Antibody Fv variants against a Bacillota core-binding domain protein

The target is a core-binding (CB) domain-containing protein from a Bacillota bacterium.

Target sequence: MTVRGKVHFLTAYIEFLLDEGIKSEEYYLADASRFLRFLLTRVEQGDVQAFVEKFSPSYQKRLRRTLRKFYTFARKELQITNKVLEEI

Starting Fv, numbered sequentially along each chain: VH: EVKLEESGGGLVQPGRSMKLSCVASGFPFSLFPMNWVRQSPEKGLEWIAQILTKIFNYETYYSDSVKGRFTISRDDSKSSVYLQMKNLRSEDMGIYYCTWESFKGLNWGQGTSVTVSS VL: DVVMTQTPLSLPVSLGDQASISCRSSQSLENSNGLIFLHWYLQKPGQSPKLLIHRASNRASGVPDRFSGSGSGTDFTLKISRVEAEDLGVYFCSQNYYIEITFGGGTKLELK

Here is the predicted structure of the unmutated complex.
């Protein structure tokens, strides 16, 4: 993904959160950035559930909420189709 | 309500310097790229410079027409973006807009006028 | 740089007419997922540009439904179904797909 593509992705995500009335944009952005790093390294795995399960139980709950928002945004605003929302 | 308030324009002699400022409010300024765009009768709307956010190490980009002469910067603690213009030329004359670049396109300030005249 | 070409440069109308403005880009403005980075702005005399349509077809908040946008790839159209006096001004298309943001030359919508 080019620098310009990453910029568009992050600005779209932030605006989605604002439209949803979410005021903790930096918090959700930090979580999404961690997940993007996972995607760049996951070429052979592709299991979002396995990624989430690596973290503490309390962080898993927050991370699942973030990922549901993230993949809802991706499907709605970026037209990216996948089955992640069914898995989490 | 989004507000973008440019200042610092005015009359300047060719070869001299000028610094434009823009104060932003109504959105999380530190999380969005900012641009300067100018408008002149001769060239219409012309993108000038862009500065990215902290996540992108505040990277900057410039149009070829101003590269080496203009410097964009930002201060996230003041929700402000700046354009330092050096060695001004007559072709730099116009209205300079500070713009917030959202996924939905550009949001524009009211502009500040720059007149380059001897 | 992506060249944005608008036609016509001037569009004289009577109130109540339908108006159509074309914008063509020298490169595709559509990403691999079908997102389009083409936007329309209206600049009224003495004012800064204001967002009218974003991502080819989405009306900005407060924009009446007589405005519609369409197109994909390199070919885009803005339509006004029934021109009103408040619609007069200069229309610009713009792309922000690439770092170097570029603009069309403008279309002046004016009374005959």
């Amino acid at each position: 993904m080019t620098v310009r593509g990453k910029v568009h992705f992050l600005t779209a995500y932030i605006e989605f959160l604002l439209d949803e009335g979410i005021k903790s944009e930096e918090y959700y952005l930090a979580d999404a950035s961690r997940f993007l790093r996972f995607l760049l390294t996951r070429v052979e795995q592709g299991d979002v559930q396995a990624f989430v399960e690596k973290f503490s139980p309390s962080y898993q709950k927050r991370l699942r909420r973030t990922l549901r928002k993230f993949y809802t945004f991706a499907r709605k605003e970026l037209q990216i189709t996948n089955k992640v929302l069914e898995e989490i | 309500e989004v507000k973008l308030e440019e200042s610092g324009g005015g009359l300047v002699q060719p070869g001299r310097s000028m610094k434009l400022s823009c104060v932003a409010s109504g959105f999380p300024f530190s999380l969005f790229p900012m641009n300067w765009v100018r408008q002149s009768p001769e060239k219409g709307l012309e993108w000038i410079a862009q500065i990215l956010t902290k996540i992108f190490n505040y990277e900057t980009y410039y149009s070829d027409s101003v590269k080496g002469r203009f410097t964009i910067s930002r201060d996230d603690s003041k929700s402000s973006v700046y354009l330092q213009m050096k060695n001004l030329r007559s072709e730099d004359m116009g209205i300079y807009y500070c713009t917030w670049e959202s996924f939905k396109g550009l949001n524009w300030g009211q502009g500040t006028s720059v007149t380059v005249s001897s | 740089d992506v060249v944005m070409t608008q036609t016509p440069l001037s569009l004289p109308v009577s109130l109540g007419d339908q108006a159509s403005i074309s914008c063509r880009s020298s490169q595709s403005l559509e990403n691999s997922n079908g997102l389009i980075f083409l936007h329309w702005y209206l600049q009224k005399p003495g004012q800064s540009p204001k967002l009218l349509i974003h991502r080819a077809s989405n009306r900005a908040s407060g924009v009446p439904d007589r405005f519609s946008g369409s197109g994909s790839g390199t070919d885009f159209t803005l339509k006004i179904s029934r021109v009103e006096a408040e619609d007069l001004g200069v229309y610009f298309c713009s792309q922000n797909y690439y770092i170097e943001i570029t603009f069309g030359g403008g279309t002046k919508l004016e009374l005959k």

All structures and binding outcomes described here are computed predictions, and none has been measured.

1. The first variant is heavy-chain Pro33→Glu + light-chain Phe37→Ile + light-chain Tyr97→Ser. The proline rests against target Val7 and Thr11, the phenylalanine meets target His8, and the tyrosine grazes target Arg4 and His8. The calculation disfavors the combination, so the starting design stays. No reliable bound structure emerges, though burying a charge beside valine is one plausible cost.

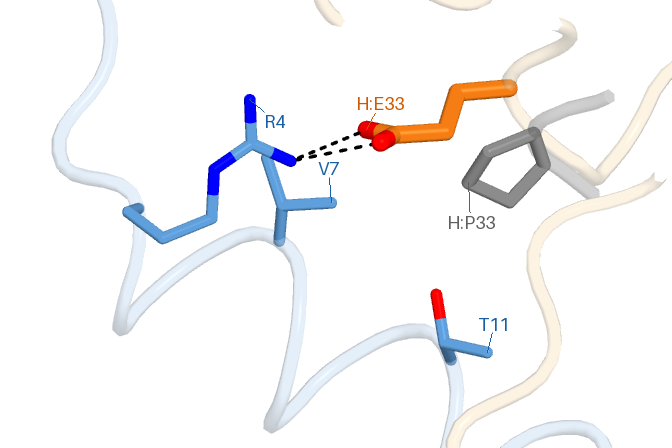
Heavy-chain Pro33→Glu, with the old side chain gray, the new one orange, and target Arg4, Val7 and Thr11 blue. These views use one predicted model apiece and draw its polar contacts as dashes; the text follows the consensus of the predictions, so the two can differ.

2. Heavy-chain Gln50→Arg + Leu52→Met replaces a hydrogen-bond partner of target Arg4 and a leucine touching target Val7. The pair is predicted to be severely damaging. The model cannot place this variant with confidence, so repulsion between the arginines is only a possible explanation.

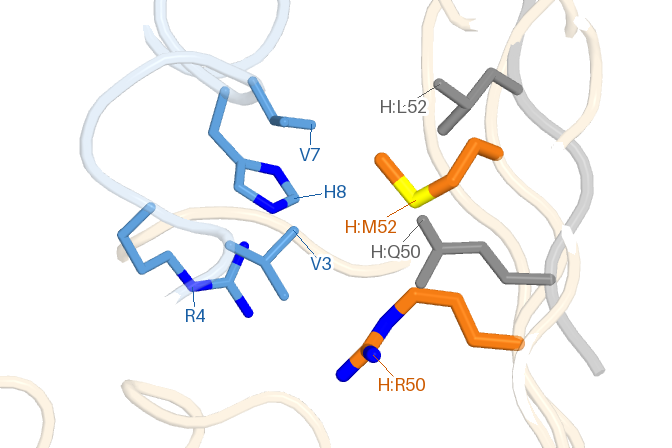
Heavy-chain Gln50→Arg + Leu52→Met beside target Val3, Arg4, Val7 and His8.

3. Next comes heavy-chain Phe103→Gly + light-chain Leu35→Val + light-chain Ile99→Asp. The phenylalanine touches target Ala12 and hydrogen-bonds through its backbone to target Glu15, while the leucine meets target Leu78 and Gln79, and the isoleucine target Arg4. This set is predicted to be deleterious. Its pose is uncertain, but every substitution removes nonpolar surface, which may loosen the packing.

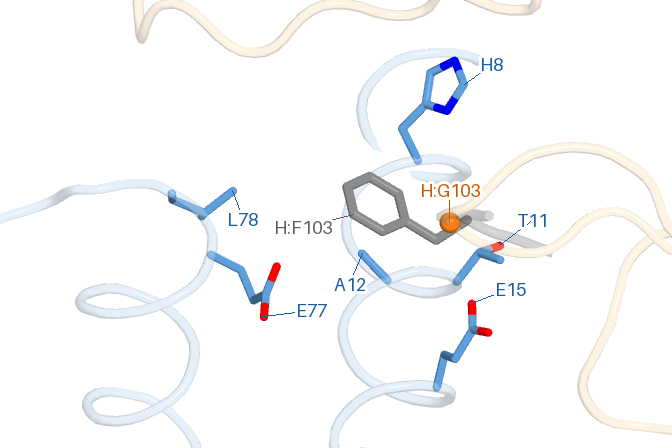
Heavy-chain Phe103→Gly near target His8, Thr11, Ala12 and Glu15.

4. Heavy-chain Phe32→Asn + light-chain Phe37→Met + light-chain Asn96→Leu changes a ring lying on target Thr11, Ile14 and Glu15, another on target His8, and a residue whose backbone bonds to target Arg4 and His8. The variant is disfavored by the calculation. Lost aromatic packing could be responsible, although there is no dependable complex to inspect.

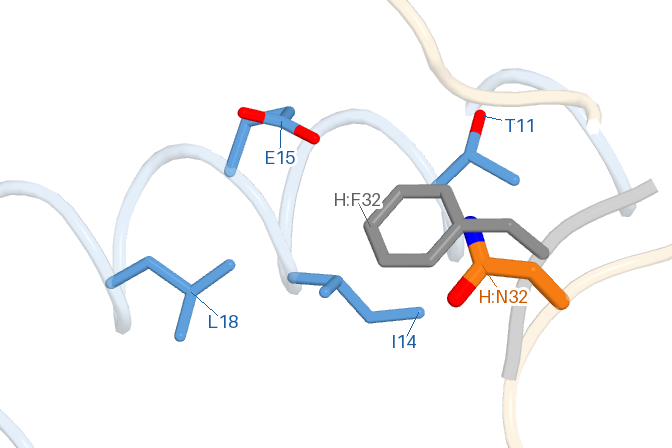
Heavy-chain Phe32→Asn with target Thr11, Ile14, Glu15 and Leu18.

5. In light-chain Leu35→Trp + Phe37→His, the outgoing leucine touches target Leu78 and Gln79, and the phenylalanine target His8. The pair is predicted to be advantageous and gives the best design so far. The tryptophan spreads over target His8, Phe9, Ala12 and Leu78, while the histidine keeps the His8 contact. The broad indole probably covers this surface more fully than leucine, but neither substitution is tested alone.

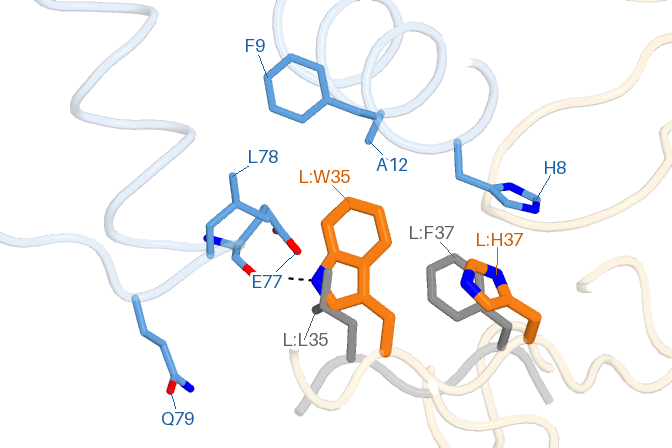
Light-chain Leu35→Trp + Phe37→His among target His8, Phe9, Ala12 and Leu78.

6. Heavy-chain Leu31→Tyr + heavy-chain Phe103→Ser + light-chain Asn33→Phe follows. Beforehand, the leucine contacts target Ile14 and Leu29, the phenylalanine covers target His8, Ala12 and Glu15 with a backbone bond to Thr11, and the asparagine brushes target Leu78. The calculation favors this variant, and all three substitutions carry forward. The tyrosine keeps the leucine's contacts and hydrogen-bonds to target Glu25, the serine bonds to target Glu15, and the new phenylalanine lies against target Leu40 and Leu78. Pairing hydroxyls with carboxylates and a ring with leucines may each contribute.

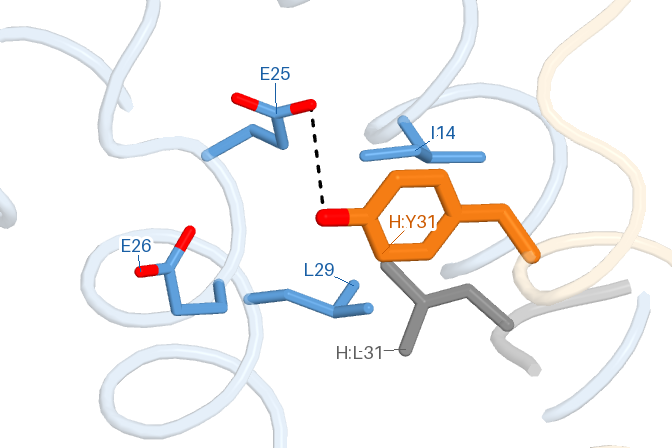
Heavy-chain Leu31→Tyr beside target Ile14, Glu25, Glu26 and Leu29.

7. Heavy-chain Tyr31→Thr + light-chain Phe33→Pro exchanges the ring on target Ile14, Glu25 and Leu29 and the ring on target Leu40 and Leu78. The predicted effect is strongly deleterious. No trustworthy pose results, but threonine is probably too short to reach target Glu25, and proline may distort its loop.

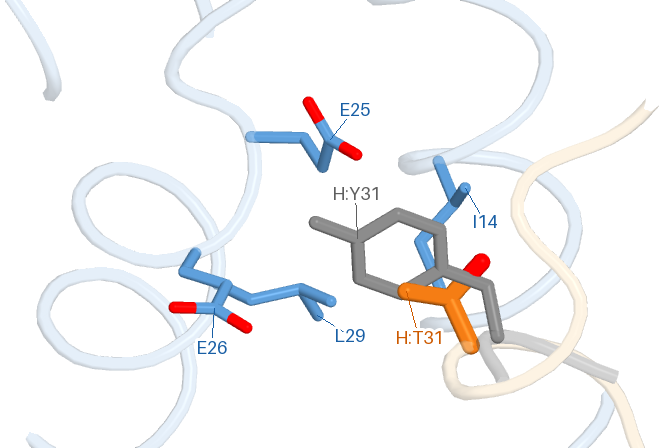
Heavy-chain Tyr31→Thr with target Ile14, Glu25, Glu26 and Leu29.

8. Light-chain Leu29→Val + Asn96→Asp alters a leucine with no consistent target contact and the asparagine whose backbone bonds to target Arg4 and His8. The calculation heavily disfavors the pair. With the binding geometry unresolved, contacts offer no explanation, though either residue might help shape its loop.

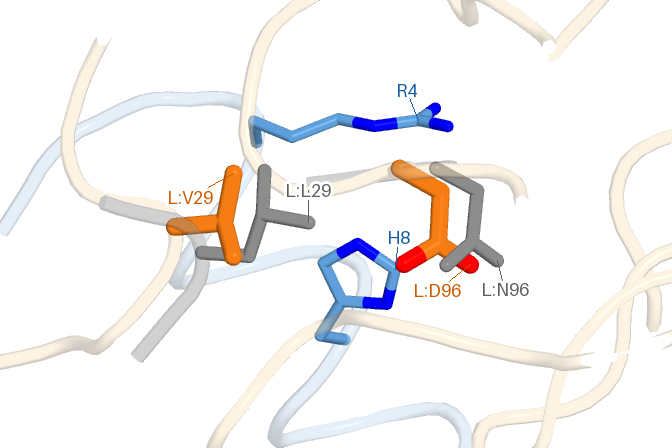
Light-chain Leu29→Val + Asn96→Asp, shown with target Arg4 and His8.

9. In light-chain Asn31→Asp + Tyr97→Ala, the asparagine has no lasting target partner, and the tyrosine's backbone bonds to target His8. Predicted to be beneficial, this becomes the best design so far. The aspartate also lacks a steady contact and the alanine only skims target Arg4 and His8, so direct contacts do not explain the gain. The loops may settle differently, since light-chain Phe33 gains target Met1 and Phe9 while light-chain Trp35 leaves target Leu78.

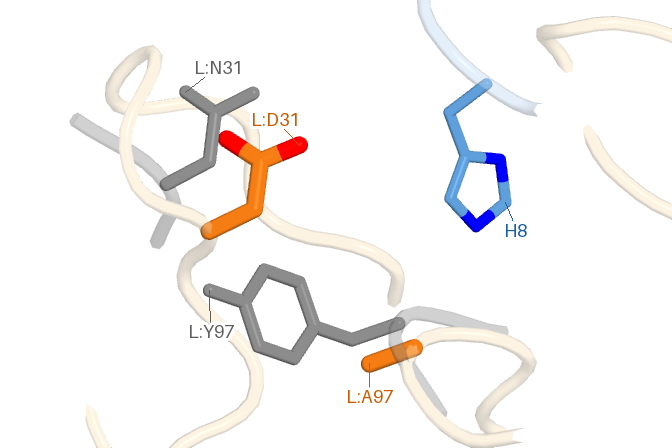
Light-chain Asn31→Asp + Tyr97→Ala, shown with target His8.

10. Heavy-chain Ser102→Phe + light-chain His37→Ala replaces a serine grazing target Thr11 and Glu15 and the histidine against target His8. Together they are predicted to be highly damaging. The phenylalanine rests on target Glu15, the alanine scarcely reaches target His8, and light-chain Phe33 loses target Leu40. A gap beside the target histidine and a nonpolar ring against an acid are both plausible penalties.

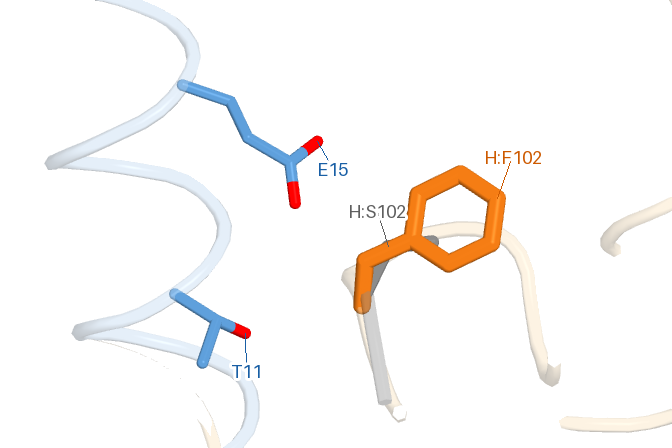
Heavy-chain Ser102→Phe near target Thr11 and Glu15.

11. Heavy-chain Phe32→Ser + light-chain Phe33→Ile changes the ring on target Thr11 and Glu15 and the ring spanning target Met1, Phe9, Leu40 and Leu78. This variant is strongly disfavored by the calculation. The serine makes no stable contact, the isoleucine retains only target Leu78, and heavy-chain Ile55 loses its packing with target Leu10 and Leu29. The smaller side chains apparently cannot cover the same surfaces.

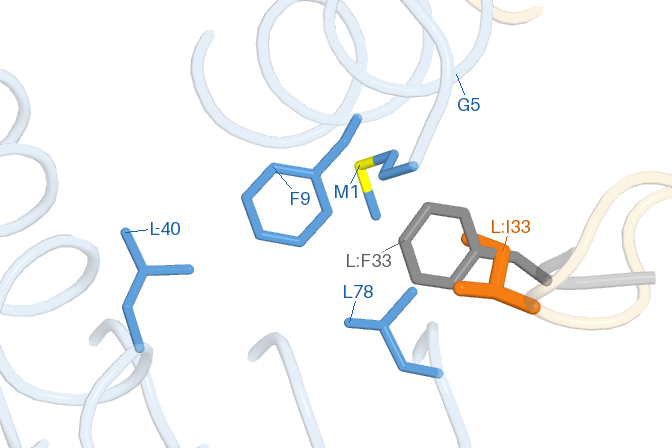
Light-chain Phe33→Ile among target Met1, Gly5, Phe9, Leu40 and Leu78.

12. Heavy-chain Ile55→Thr + light-chain Ile99→Lys swaps one isoleucine touching target Leu10 and Leu29 and another alongside target Arg4. The change is predicted to be severely deleterious. Both replacements make only glancing contact with those partners, and light-chain Phe33 loses target Leu40. Threonine likely offers the leucines too little nonpolar surface, while lysine may repel the arginine.

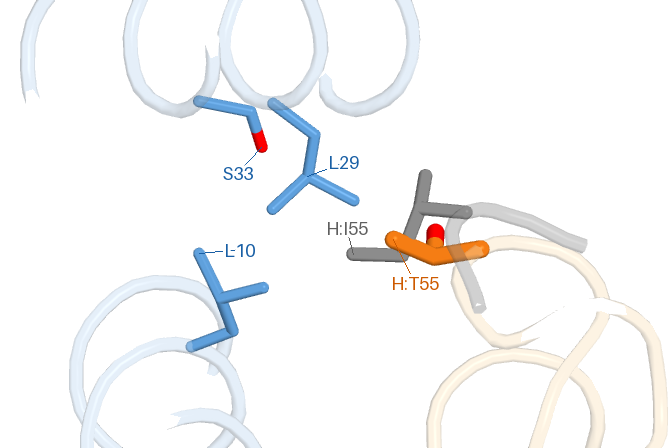
Heavy-chain Ile55→Thr beside target Leu10, Leu29 and Ser33.

13. Heavy-chain Glu101→Asp + light-chain Tyr98→Lys involves the acid salt-bridged to target Arg4 and a tyrosine brushing that arginine. The calculation disfavors the variant by a wide margin. Both interactions persist, so the contacts leave the result unexplained. The shorter acid might strain the bridge, or the lysine might bring an unwelcome positive charge.

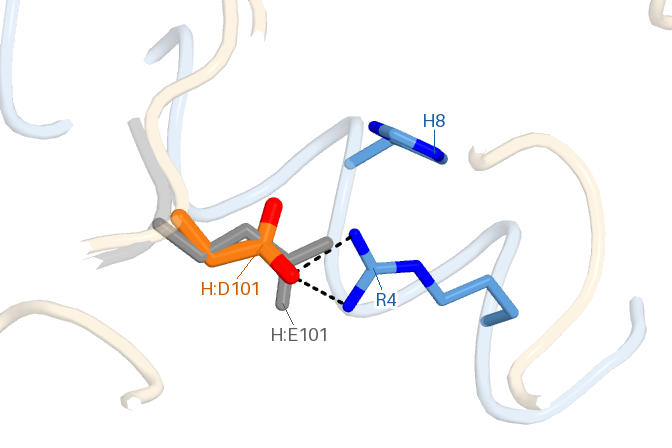
Heavy-chain Glu101→Asp with target Arg4 and His8.

14. Light-chain Ser32→Glu + Tyr98→His replaces a serine with no regular target contact and the same tyrosine at the edge of target Arg4. The pair is predicted to be advantageous and is kept. The glutamate hydrogen-bonds to both backbone and side chain of target Thr2, light-chain Phe33 gains target Gly5, and the histidine remains peripheral. Glutamate's reach toward the target's N-terminus seems the likelier cause, though it is not isolated.

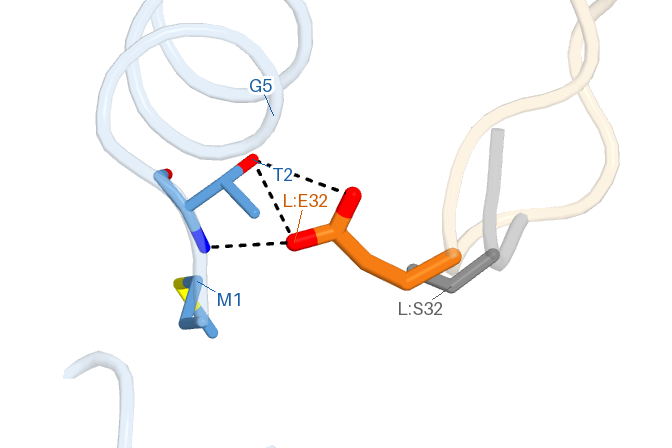
Light-chain Ser32→Glu near target Met1, Thr2 and Gly5.

15. In heavy-chain Pro28→Ile + heavy-chain Phe56→Gln + light-chain Ile99→Leu, the proline meets target Leu18, the phenylalanine target Lys6, Val7 and Leu10, and the old isoleucine target Arg4. The combination is predicted to be very damaging. The aliphatic replacements keep their partners, but glutamine holds only target Leu10, and heavy-chain Tyr31 loses its bond to target Glu25. Removing the ring from the helix face is probably a major cost.

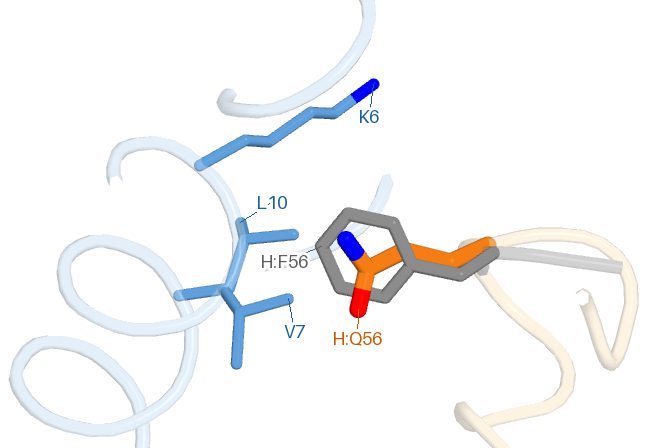
Heavy-chain Phe56→Gln beside target Lys6, Val7 and Leu10.

16. Heavy-chain Pro28→Tyr + heavy-chain Tyr31→Arg + light-chain Asn96→Leu changes the proline on target Leu18, the tyrosine on target Ile14, Glu25 and Leu29, and the asparagine bonded to target Arg4 and His8. The calculation strongly disfavors it. The new tyrosine and leucine preserve their predecessors' contacts, while arginine forms a salt bridge with target Glu25 but gives up target Leu29. Light-chain Glu32 also loses its bond to the side chain of target Thr2. The bridge may not repay these losses, and any of the substitutions could contribute.

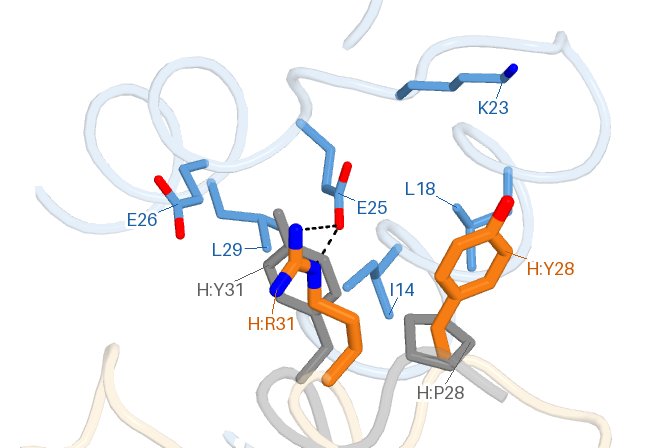
Heavy-chain Pro28→Tyr + Tyr31→Arg with target Ile14, Leu18, Glu25 and Leu29.

The best design overall is variant 14, which the calculation favors greatly over the start and models with a confident interface. It carries heavy-chain Leu31→Tyr + Phe103→Ser and light-chain Asn31→Asp + Ser32→Glu + Asn33→Phe + Leu35→Trp + Phe37→His + Tyr97→Ala + Tyr98→His.

Final sequence: VH: EVKLEESGGGLVQPGRSMKLSCVASGFPFSYFPMNWVRQSPEKGLEWIAQILTKIFNYETYYSDSVKGRFTISRDDSKSSVYLQMKNLRSEDMGIYYCTWESSKGLNWGQGTSVTVSS VL: DVVMTQTPLSLPVSLGDQASISCRSSQSLEDEFGWIHLHWYLQKPGQSPKLLIHRASNRASGVPDRFSGSGSGTDFTLKISRVEAEDLGVYFCSQNAHIEITFGGGTKLELK

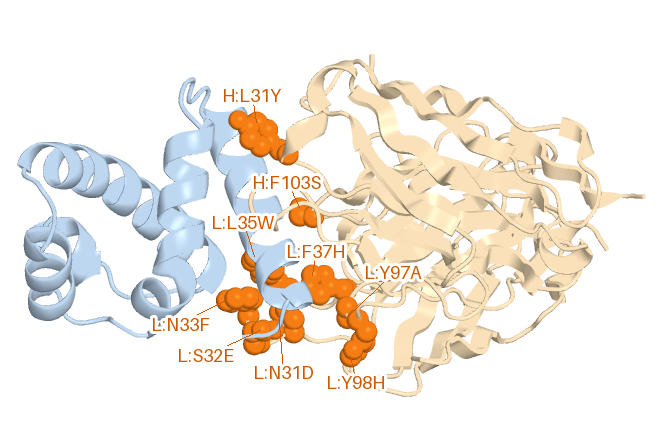
The final complex, with the target pale blue, the binder pale orange, and side chains that differ from the start as orange spheres.

The predictions favor broad aromatic and aliphatic coverage of the target's first helix and its neighbors. Heavy-chain Tyr31, Phe32, Ile55 and Phe56 cover target Val7, Leu10, Thr11, Ile14, Leu18 and Leu29. Light-chain Phe33, Trp35 and His37 supply rings around target His8, Phe9, Leu40 and Leu78.

They also favor matched polar partners: hydroxyls at heavy-chain positions 31 and 103 for target Glu25 and Glu15, and a glutamate at light-chain position 32 for target Thr2. Every favored variant keeps heavy-chain Gln50 and Glu101 and light-chain Asn96 and Ile99 around target Arg4, providing hydrogen bonds, a salt bridge and a nonpolar flank.

The calculation disfavors variants that put positive charge near target Arg4, shorten heavy-chain Ile55, or remove the aromatic rings at heavy-chain positions 31, 32 and 56 or light-chain positions 33 and 37. Bulk is not needed everywhere, since heavy-chain Ser103 and light-chain Ala97 both replace rings in favored variants. Because substitutions always come in groups, each single-position preference remains an inference.